The target is an archease domain-containing protein from a Candidatus Acetothermia bacterium.

Target sequence: MEEIIIQRDEQNRILGLTGRGMEEGSLATTSTLHFLQATISSMTDYLHVTPDFSVGKELHLVVDRSDSHLNREIDAIMETLVIGLKMLAKEYPGDFVVHEATVSIRV

Starting minibinder sequence: SSFLQDVAKEAKERLKNPEAKKALAEMSDEELVAFFKKRFGMSEQRALFFQSLVQERGFDEFVENA

Backbone model:
Amino acid sequence: MEEIIIQRDEQNRILGLTGRGMEEGSLATTSTLHFLQATISSMTDYLHVTPDFSVGKELHLVVDRSDSHLNREIDAIMETLVIGLKMLAKEYPGDFVVHEATVSIRV
Amino acid sequence: SSFLQDVAKEAKERLKNPEAKKALAEMSDEELVAFFKKRFGMSEQRALFFQSLVQERGFDEFVENA
Repeated sequence: MEEIIIQRDEQNRILGLTGRGMEEGSLATTSTLHFLQATISSMTDYLHVTPDFSVGKELHLVVDRSDSHLNREIDAIMETLVIGLKMLAKEYPGDFVVHEATVSIRV
Repeated sequence: SSFLQDVAKEAKERLKNPEAKKALAEMSDEELVAFFKKRFGMSEQRALFFQSLVQERGFDEFVENA
């Protein structure tokens, strides 16, 4: 089962995502990686920011918001990615799921 | 692109020492965010993302999965 977890802050701004259960050769995994590459390339080529990205046992994409002037553009790119991933999950309902989590400081 | 590797490397090293491991496990959410900002030069949003990973997993699983 492929799972994507979208991490948002308390203002619903996307901080990043975590991918689990990625399976080489599956169509769902291949499509997810294409969406992620398009997202990363949009940030690097048009916004000149580089998100933190790694693929190990889990996949992580961490948004770079160090330039606050780009937050609207970053949000547009990331929200488009999330929409695309949710559409993909509808095509593979037994094999692919997207969850969202709000990150907050307890205490 | 190196923050994930940097955090994993730092955590792996600290987990070898029982006293450092205990100190990591005892950090509050606010202490973790401050730690990531100070130690790695993270923005607040980036530090929140890493704090959420560690809060969900603990440093042991974060290191194992990174």

All structures and changes in binding described here come from computation, and none from experiment.

## Round 1: position 4

With the starting binder as the template, what follows from mutating its leucine 4 to arginine?

The mutant is predicted to bind worse. In helix 1, Leu4 rests against the target's Asp52, Phe53, His60 and Val62, and its backbone hydrogen-bonds to Asp52. With arginine, no reliable pose emerges, perhaps because a long, charged side chain suits this partly nonpolar patch poorly.

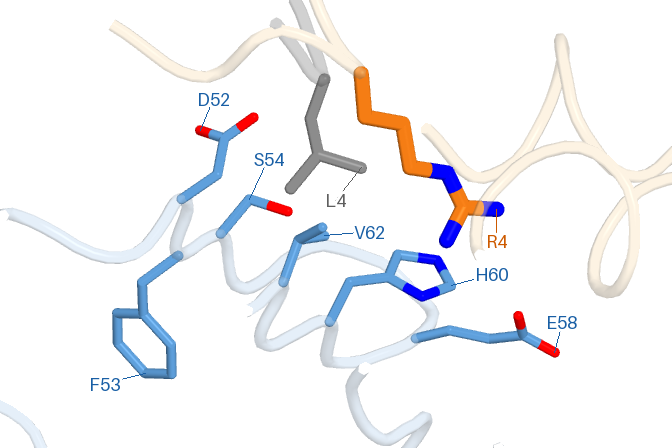
Leucine 4 to arginine, overlaid on the earlier pose near Asp52, His60 and Val62, with the old side chain gray, the new one orange and target residues blue. Each close-up shows one of several predicted models, with close polar atoms joined by dashes; some don't hold up in repeat predictions, and the text doesn't count them.

## Round 2: position 55

How does the binder fare with glutamine 55 to isoleucine, in helix 4?

Predicted affinity falls. Gln55 lies against the target's Arg106, and the mutant cannot be placed with confidence. Isoleucine has no side-chain hydrogen-bonding groups, a possible drawback beside such a polar neighbor.

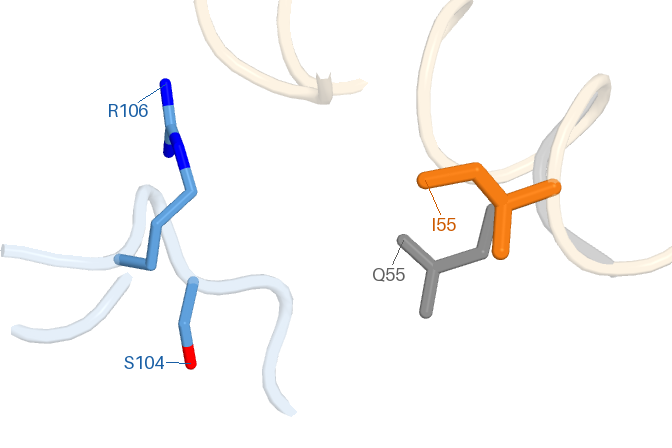
Glutamine 55 to isoleucine, with the target's Ser104 and Arg106.

## Round 3: position 49

What does phenylalanine 49 to isoleucine do in the same helix?

Predicted binding is weaker, and the pose becomes uncertain. Phe49 spreads across the target's strands at Gln7, Leu15, Gly16, Leu17 and Val62. Isoleucine is also hydrophobic, but probably cannot cover the surface that a flat ring does.

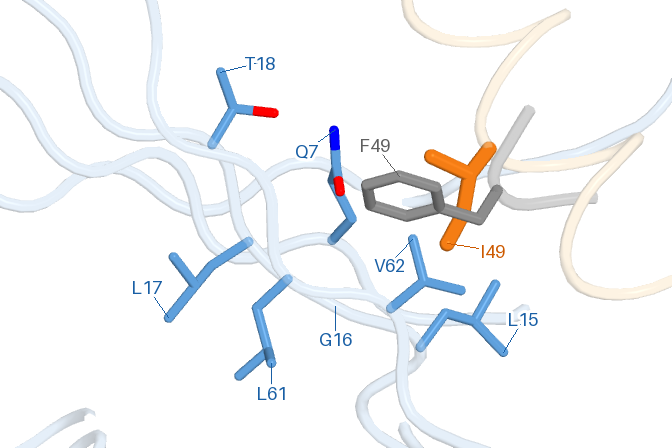
Phenylalanine 49 to isoleucine, with target residues including Gln7, Leu15, Gly16 and Val62.

## Round 4: position 56

What is the effect of glutamate 56 to alanine, also in helix 4?

By the model, this mutant is less likely to bind. Glu56 forms a salt bridge with the target's Arg20. Alanine gives that up and is presumably too small to offer another contact, and no dependable pose results.

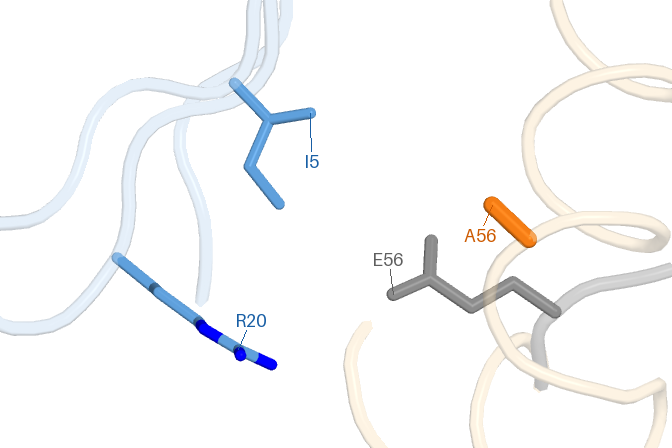
Glutamate 56 to alanine, with the target's Ile5 and Arg20.

## Round 5: position 33

In helix 3, what comes of valine 33 to threonine?

Predicted binding is reduced. Val33 touches the target's Ile105, near the end of that chain, while the mutant has no convincing placement. Threonine keeps the shape but trades a methyl for a hydroxyl, suggesting that this contact needs to be nonpolar.

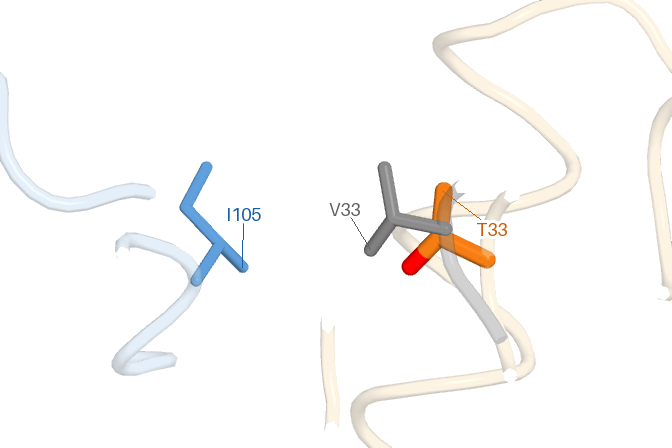
Valine 33 to threonine, with the target's Ile105.

## Round 6: position 56

How does glutamate 56 to glutamine compare with the template?

It is predicted to bind worse, with its pose in doubt. Glutamine matches glutamate's length but lacks the charge for a salt bridge with the target's Arg20. Like alanine, it seems to supply nothing in exchange.

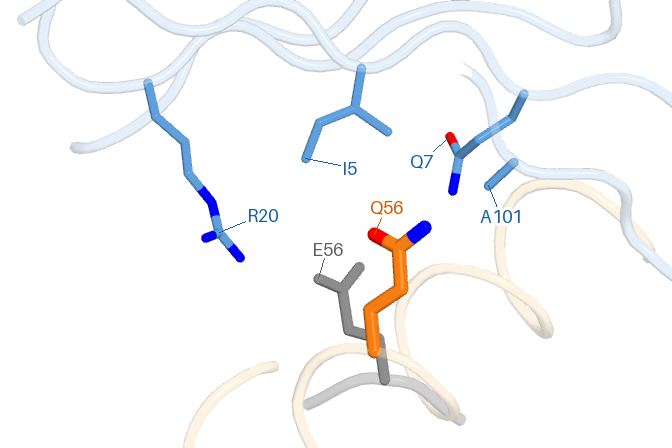
Glutamate 56 to glutamine, with the target's Ile5, Gln7, Arg20 and Ala101.

## Round 7: position 64

What happens with glutamate 64 to glutamine, in helix 5?

Predicted binding is essentially unchanged, so the template keeps glutamate. Glu64 makes a salt bridge with Lys57 in a target loop, whereas Gln64 only grazes that lysine. The charge pair apparently contributes little, as is common where water competes for both partners.

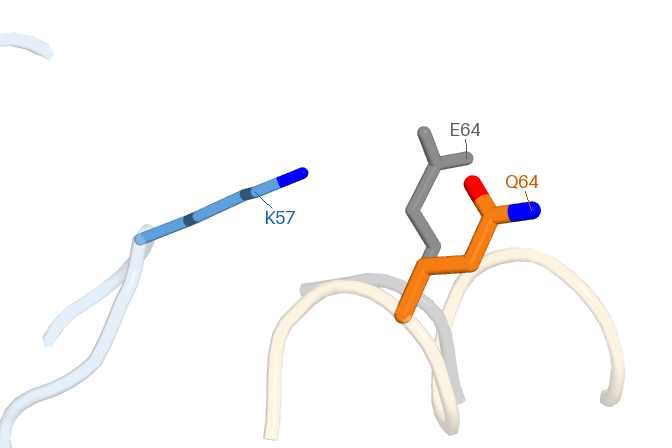
Glutamate 64 to glutamine, with the target's Lys57.

## Round 8: position 53

Back in helix 4, what does leucine 53 to valine bring?

Predicted affinity drops. Leu53 leans on the target's His60, and the model cannot settle on a pose for the mutant. Valine is shorter and less suited to helices, so either lost reach or a less stable helix could be responsible.

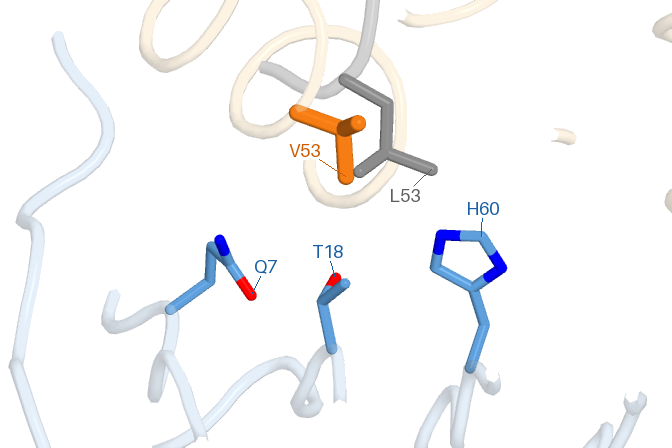
Leucine 53 to valine, with the target's Gln7, Thr18 and His60.

## Round 9: position 57

What is the result of arginine 57 to leucine, in helix 4?

The binder becomes less likely to bind, by the model, and has no trustworthy pose. Arg57 forms a salt bridge with the target's Glu58 but also sits near the like-charged Arg20. Leucine removes both interactions, and the attraction may have outweighed the repulsion.

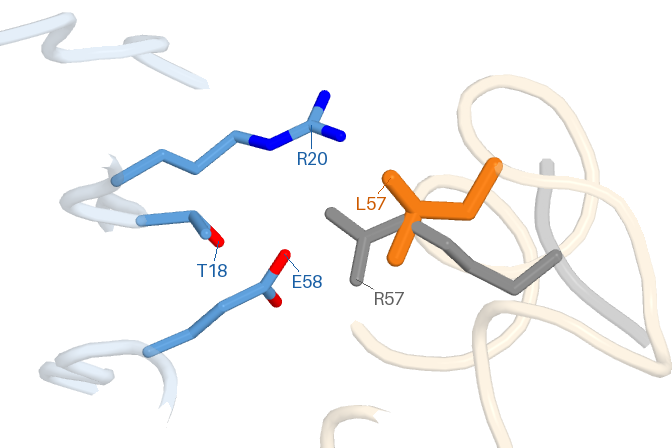
Arginine 57 to leucine, with the target's Thr18, Arg20 and Glu58.

## Round 10: position 51

How does glutamine 51 to leucine, in the same helix, affect the design?

Predicted binding is much stronger, and this mutant becomes the template. Gln51 only brushes the target's Val103 and Ser104, and Leu51 is just as lightly engaged with those two and Ile105. Elsewhere, the binder's Ser2 gains a hydrogen bond to Asp52, its Gln55 gains one to the Ser104 backbone, and its Arg57 settles against Arg20. Leucine's own contacts hardly explain so large a change, though it may steady the helix beside this largely nonpolar stretch.

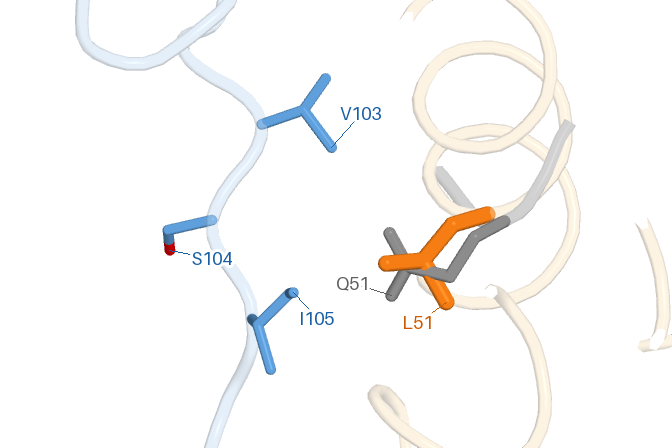
Glutamine 51 to leucine, with the target's Val103, Ser104 and Ile105.

## Round 11: position 56

On the template carrying Leu51, what does glutamate 56 to leucine do?

Predicted affinity rises sharply, and the mutation is carried forward. The salt bridge with the target's Arg20 gives way to packing against its Ile5 and Gln7. The binder's Leu51 now meets Val103 and its Ser52 touches and hydrogen-bonds to Gln7, although its Phe49 loses Leu17.

The charge at position 56 therefore seems replaceable when enough hydrophobic surface takes its place, which alanine and glutamine lack. Those two were tried without Leu51, however, so the comparison is imperfect.

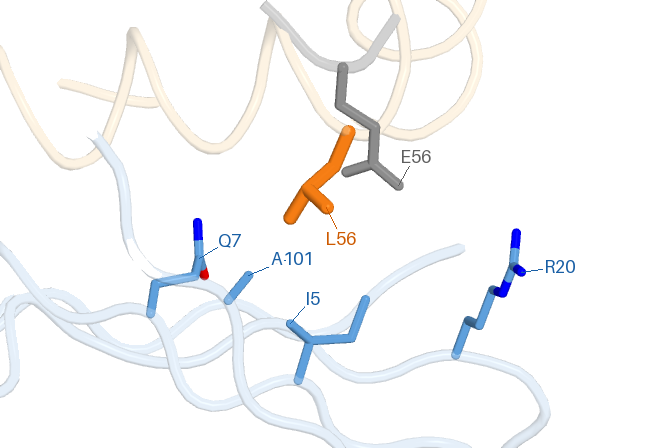
Glutamate 56 to leucine, with the target's Ile5, Gln7, Arg20 and Ala101.

## Round 12: position 65

What follows from asparagine 65 to tyrosine, in helix 5?

Predicted binding weakens. Asn65 lies against the target's Lys57 and Glu58 and makes hydrogen bonds to Glu58, including one between backbones. Tyr65 keeps the packing but loses those bonds, and the binder's Ser2 loses its bond to Asp52. A bulky ring may keep the backbones from pairing.

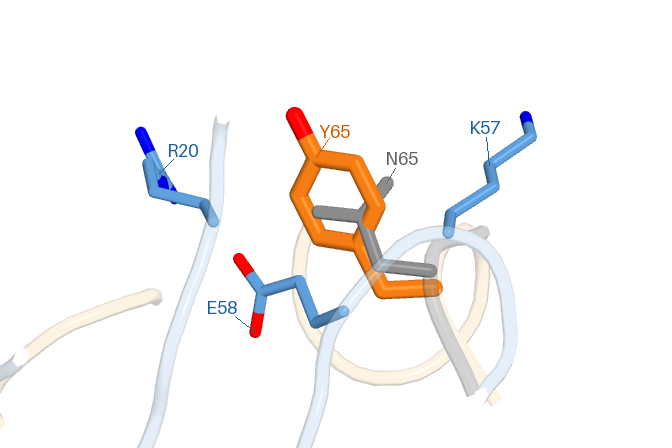
Asparagine 65 to tyrosine, with the target's Arg20, Lys57 and Glu58.

## Round 13: position 11

In helix 1, what is the effect of alanine 11 to isoleucine?

The mutant is predicted to bind better and becomes the template. Neither side chain touches the target consistently. The binder's Gln5 gains contact with Ser54, and its Glu61 no longer sits near the like-charged Glu58, but Ser2 loses a hydrogen bond to Asp52 and Asn65 loses one to Glu58. These mixed shifts leave the cause unclear, though isoleucine may improve packing within the binder.

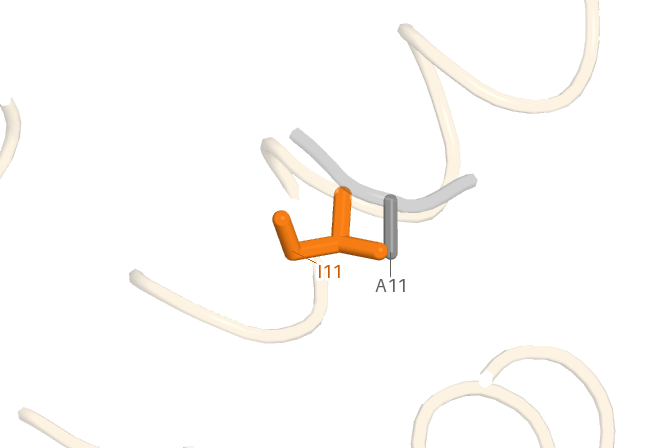
Alanine 11 to isoleucine, with no target residue close enough to be drawn.

## Round 14: position 4

With Ile11 in place, how does leucine 4 to lysine fare?

Predicted binding is greatly reduced. Lys4 keeps leucine's contact with the target's His60 and adds hydrogen bonds to Ser54, His60 and the Glu58 backbone. Yet binder positions 3 and 4 both lose their backbone bonds to Asp52, Gln5 leaves Ser54, and Asn65 loses its backbone pairing with Lys57, despite some gains elsewhere. Together with arginine, this suggests that a long, positive side chain here unsettles the start of helix 1.

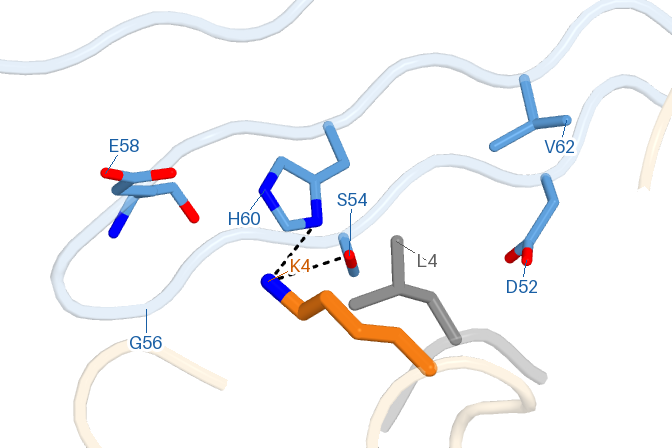
Leucine 4 to lysine, with target residues including Asp52, Ser54, Glu58 and His60.

## Round 15: position 65

What does asparagine 65 to leucine do to the template?

This mutant is less likely to bind, by the model. Asn65 now pairs backbone to backbone with the target's Lys57 and Glu58. Leu65 instead lies against His60, with a backbone bond to Ser54. The binder's Leu4 and Gln45 gain packing, but Phe3 loses its bond to Asp52, and Gln5 and Arg57 lose packing. As with tyrosine, the lost loop pairing is a plausible cause.

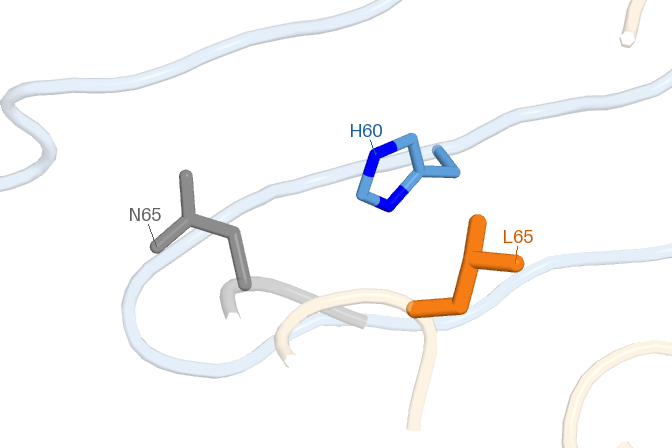
Asparagine 65 to leucine, with the old binder overlaid on the new pose beside the target's His60.

## Round 16: position 48

In helix 4, what comes of leucine 48 to phenylalanine?

Predicted affinity falls. Both side chains touch the target's Leu15, Val103 and Ile105, and the binder even gains contacts from Gln45 to Leu15 and from Asn65 to Glu58. The contacts do not account for the result, though a rigid ring might fit this hydrophobic spot awkwardly.

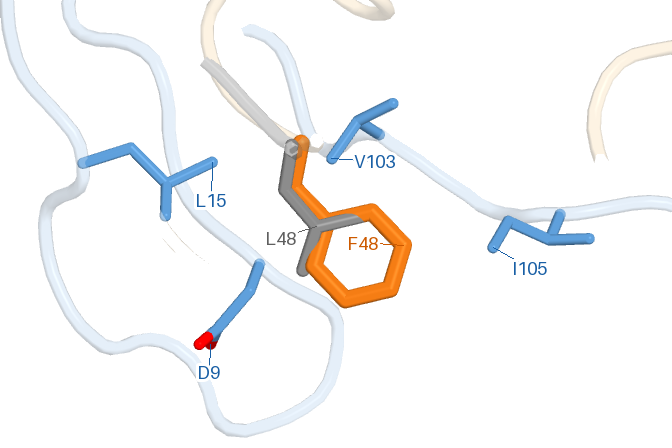
Leucine 48 to phenylalanine, with the target's Asp9, Leu15, Val103 and Ile105.

## Round 17: position 48

How does leucine 48 to methionine compare with the template?

Predicted binding stays about level, and leucine is retained. Met48 keeps the target's Val103 and Ile105 but loses Leu15. A flexible chain close to leucine's size may adapt here more easily than a ring.

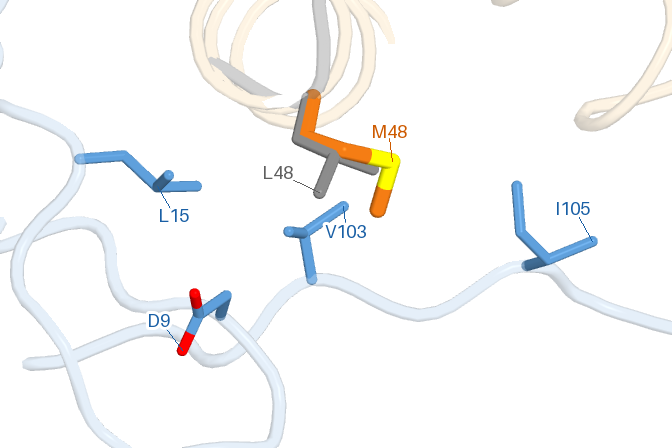
Leucine 48 to methionine, with the target's Asp9, Leu15, Val103 and Ile105.

## Round 18: position 65

What happens with asparagine 65 to proline?

The mutant is predicted to bind far worse. Pro65 gives up the target's Lys57 and Glu58 and only skims Ser54, Val55 and Gly56. The binder's Glu64 loses its salt bridge and Gln5 leaves Ser54, although Leu4 gains Asp52 and Val62. Proline restricts the backbone and has no amide hydrogen to donate, which may disrupt the loop pairing more severely than tyrosine or leucine does.

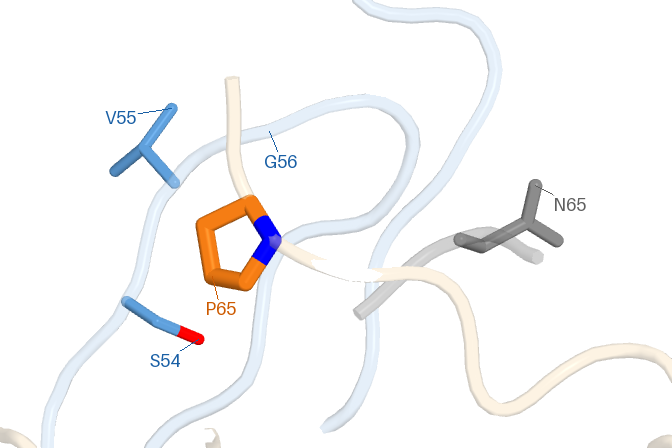
Asparagine 65 to proline, with the old binder overlaid on the new pose near the target's Ser54, Val55 and Gly56.

## What the target wants

The best design combines glutamine 51 to leucine, glutamate 56 to leucine and alanine 11 to isoleucine. It has a confidently modelled interface and is predicted to bind far better than the starting binder.

Final sequence: SSFLQDVAKEIKERLKNPEAKKALAEMSDEELVAFFKKRFGMSEQRALFFLSLVQLRGFDEFVENA

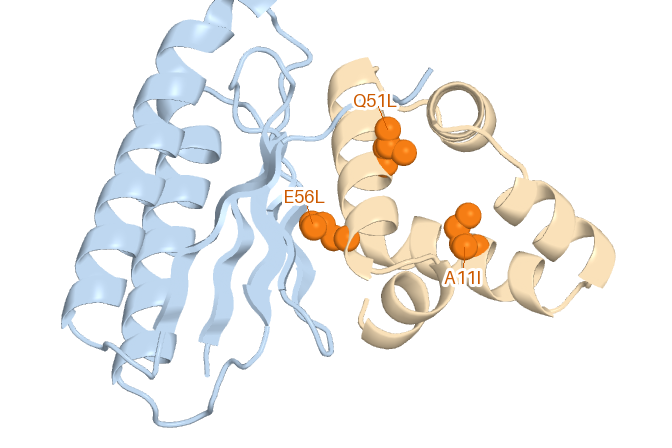
The final complex, with the target pale blue, the binder pale orange and the mutated side chains as orange spheres.

The predictions favor a mostly hydrophobic face on binder helix 4. Phe49 covers the target's strands around Leu15, Gly16 and Val62, Leu53 reaches His60, and Leu56 meets Ile5 and Gln7. Leu51 and either leucine or methionine at position 48 suit the target's tail around Val103 and Ile105. Away from the interface, isoleucine is preferred to alanine at position 11, and valine to threonine at position 33.

Around that face, the predictions favor keeping the binder's Gln55 by the Ser104 backbone, Arg57 by Glu58, Leu4 with its backbone bonded to Asp52, and Asn65 paired with the Lys57–Glu58 loop. The charge on the binder's Glu64 appears optional. They argue against positive side chains at position 4, smaller ones at 49 and 53, alanine or glutamine at 56, phenylalanine at 48, and tyrosine, leucine or especially proline at 65.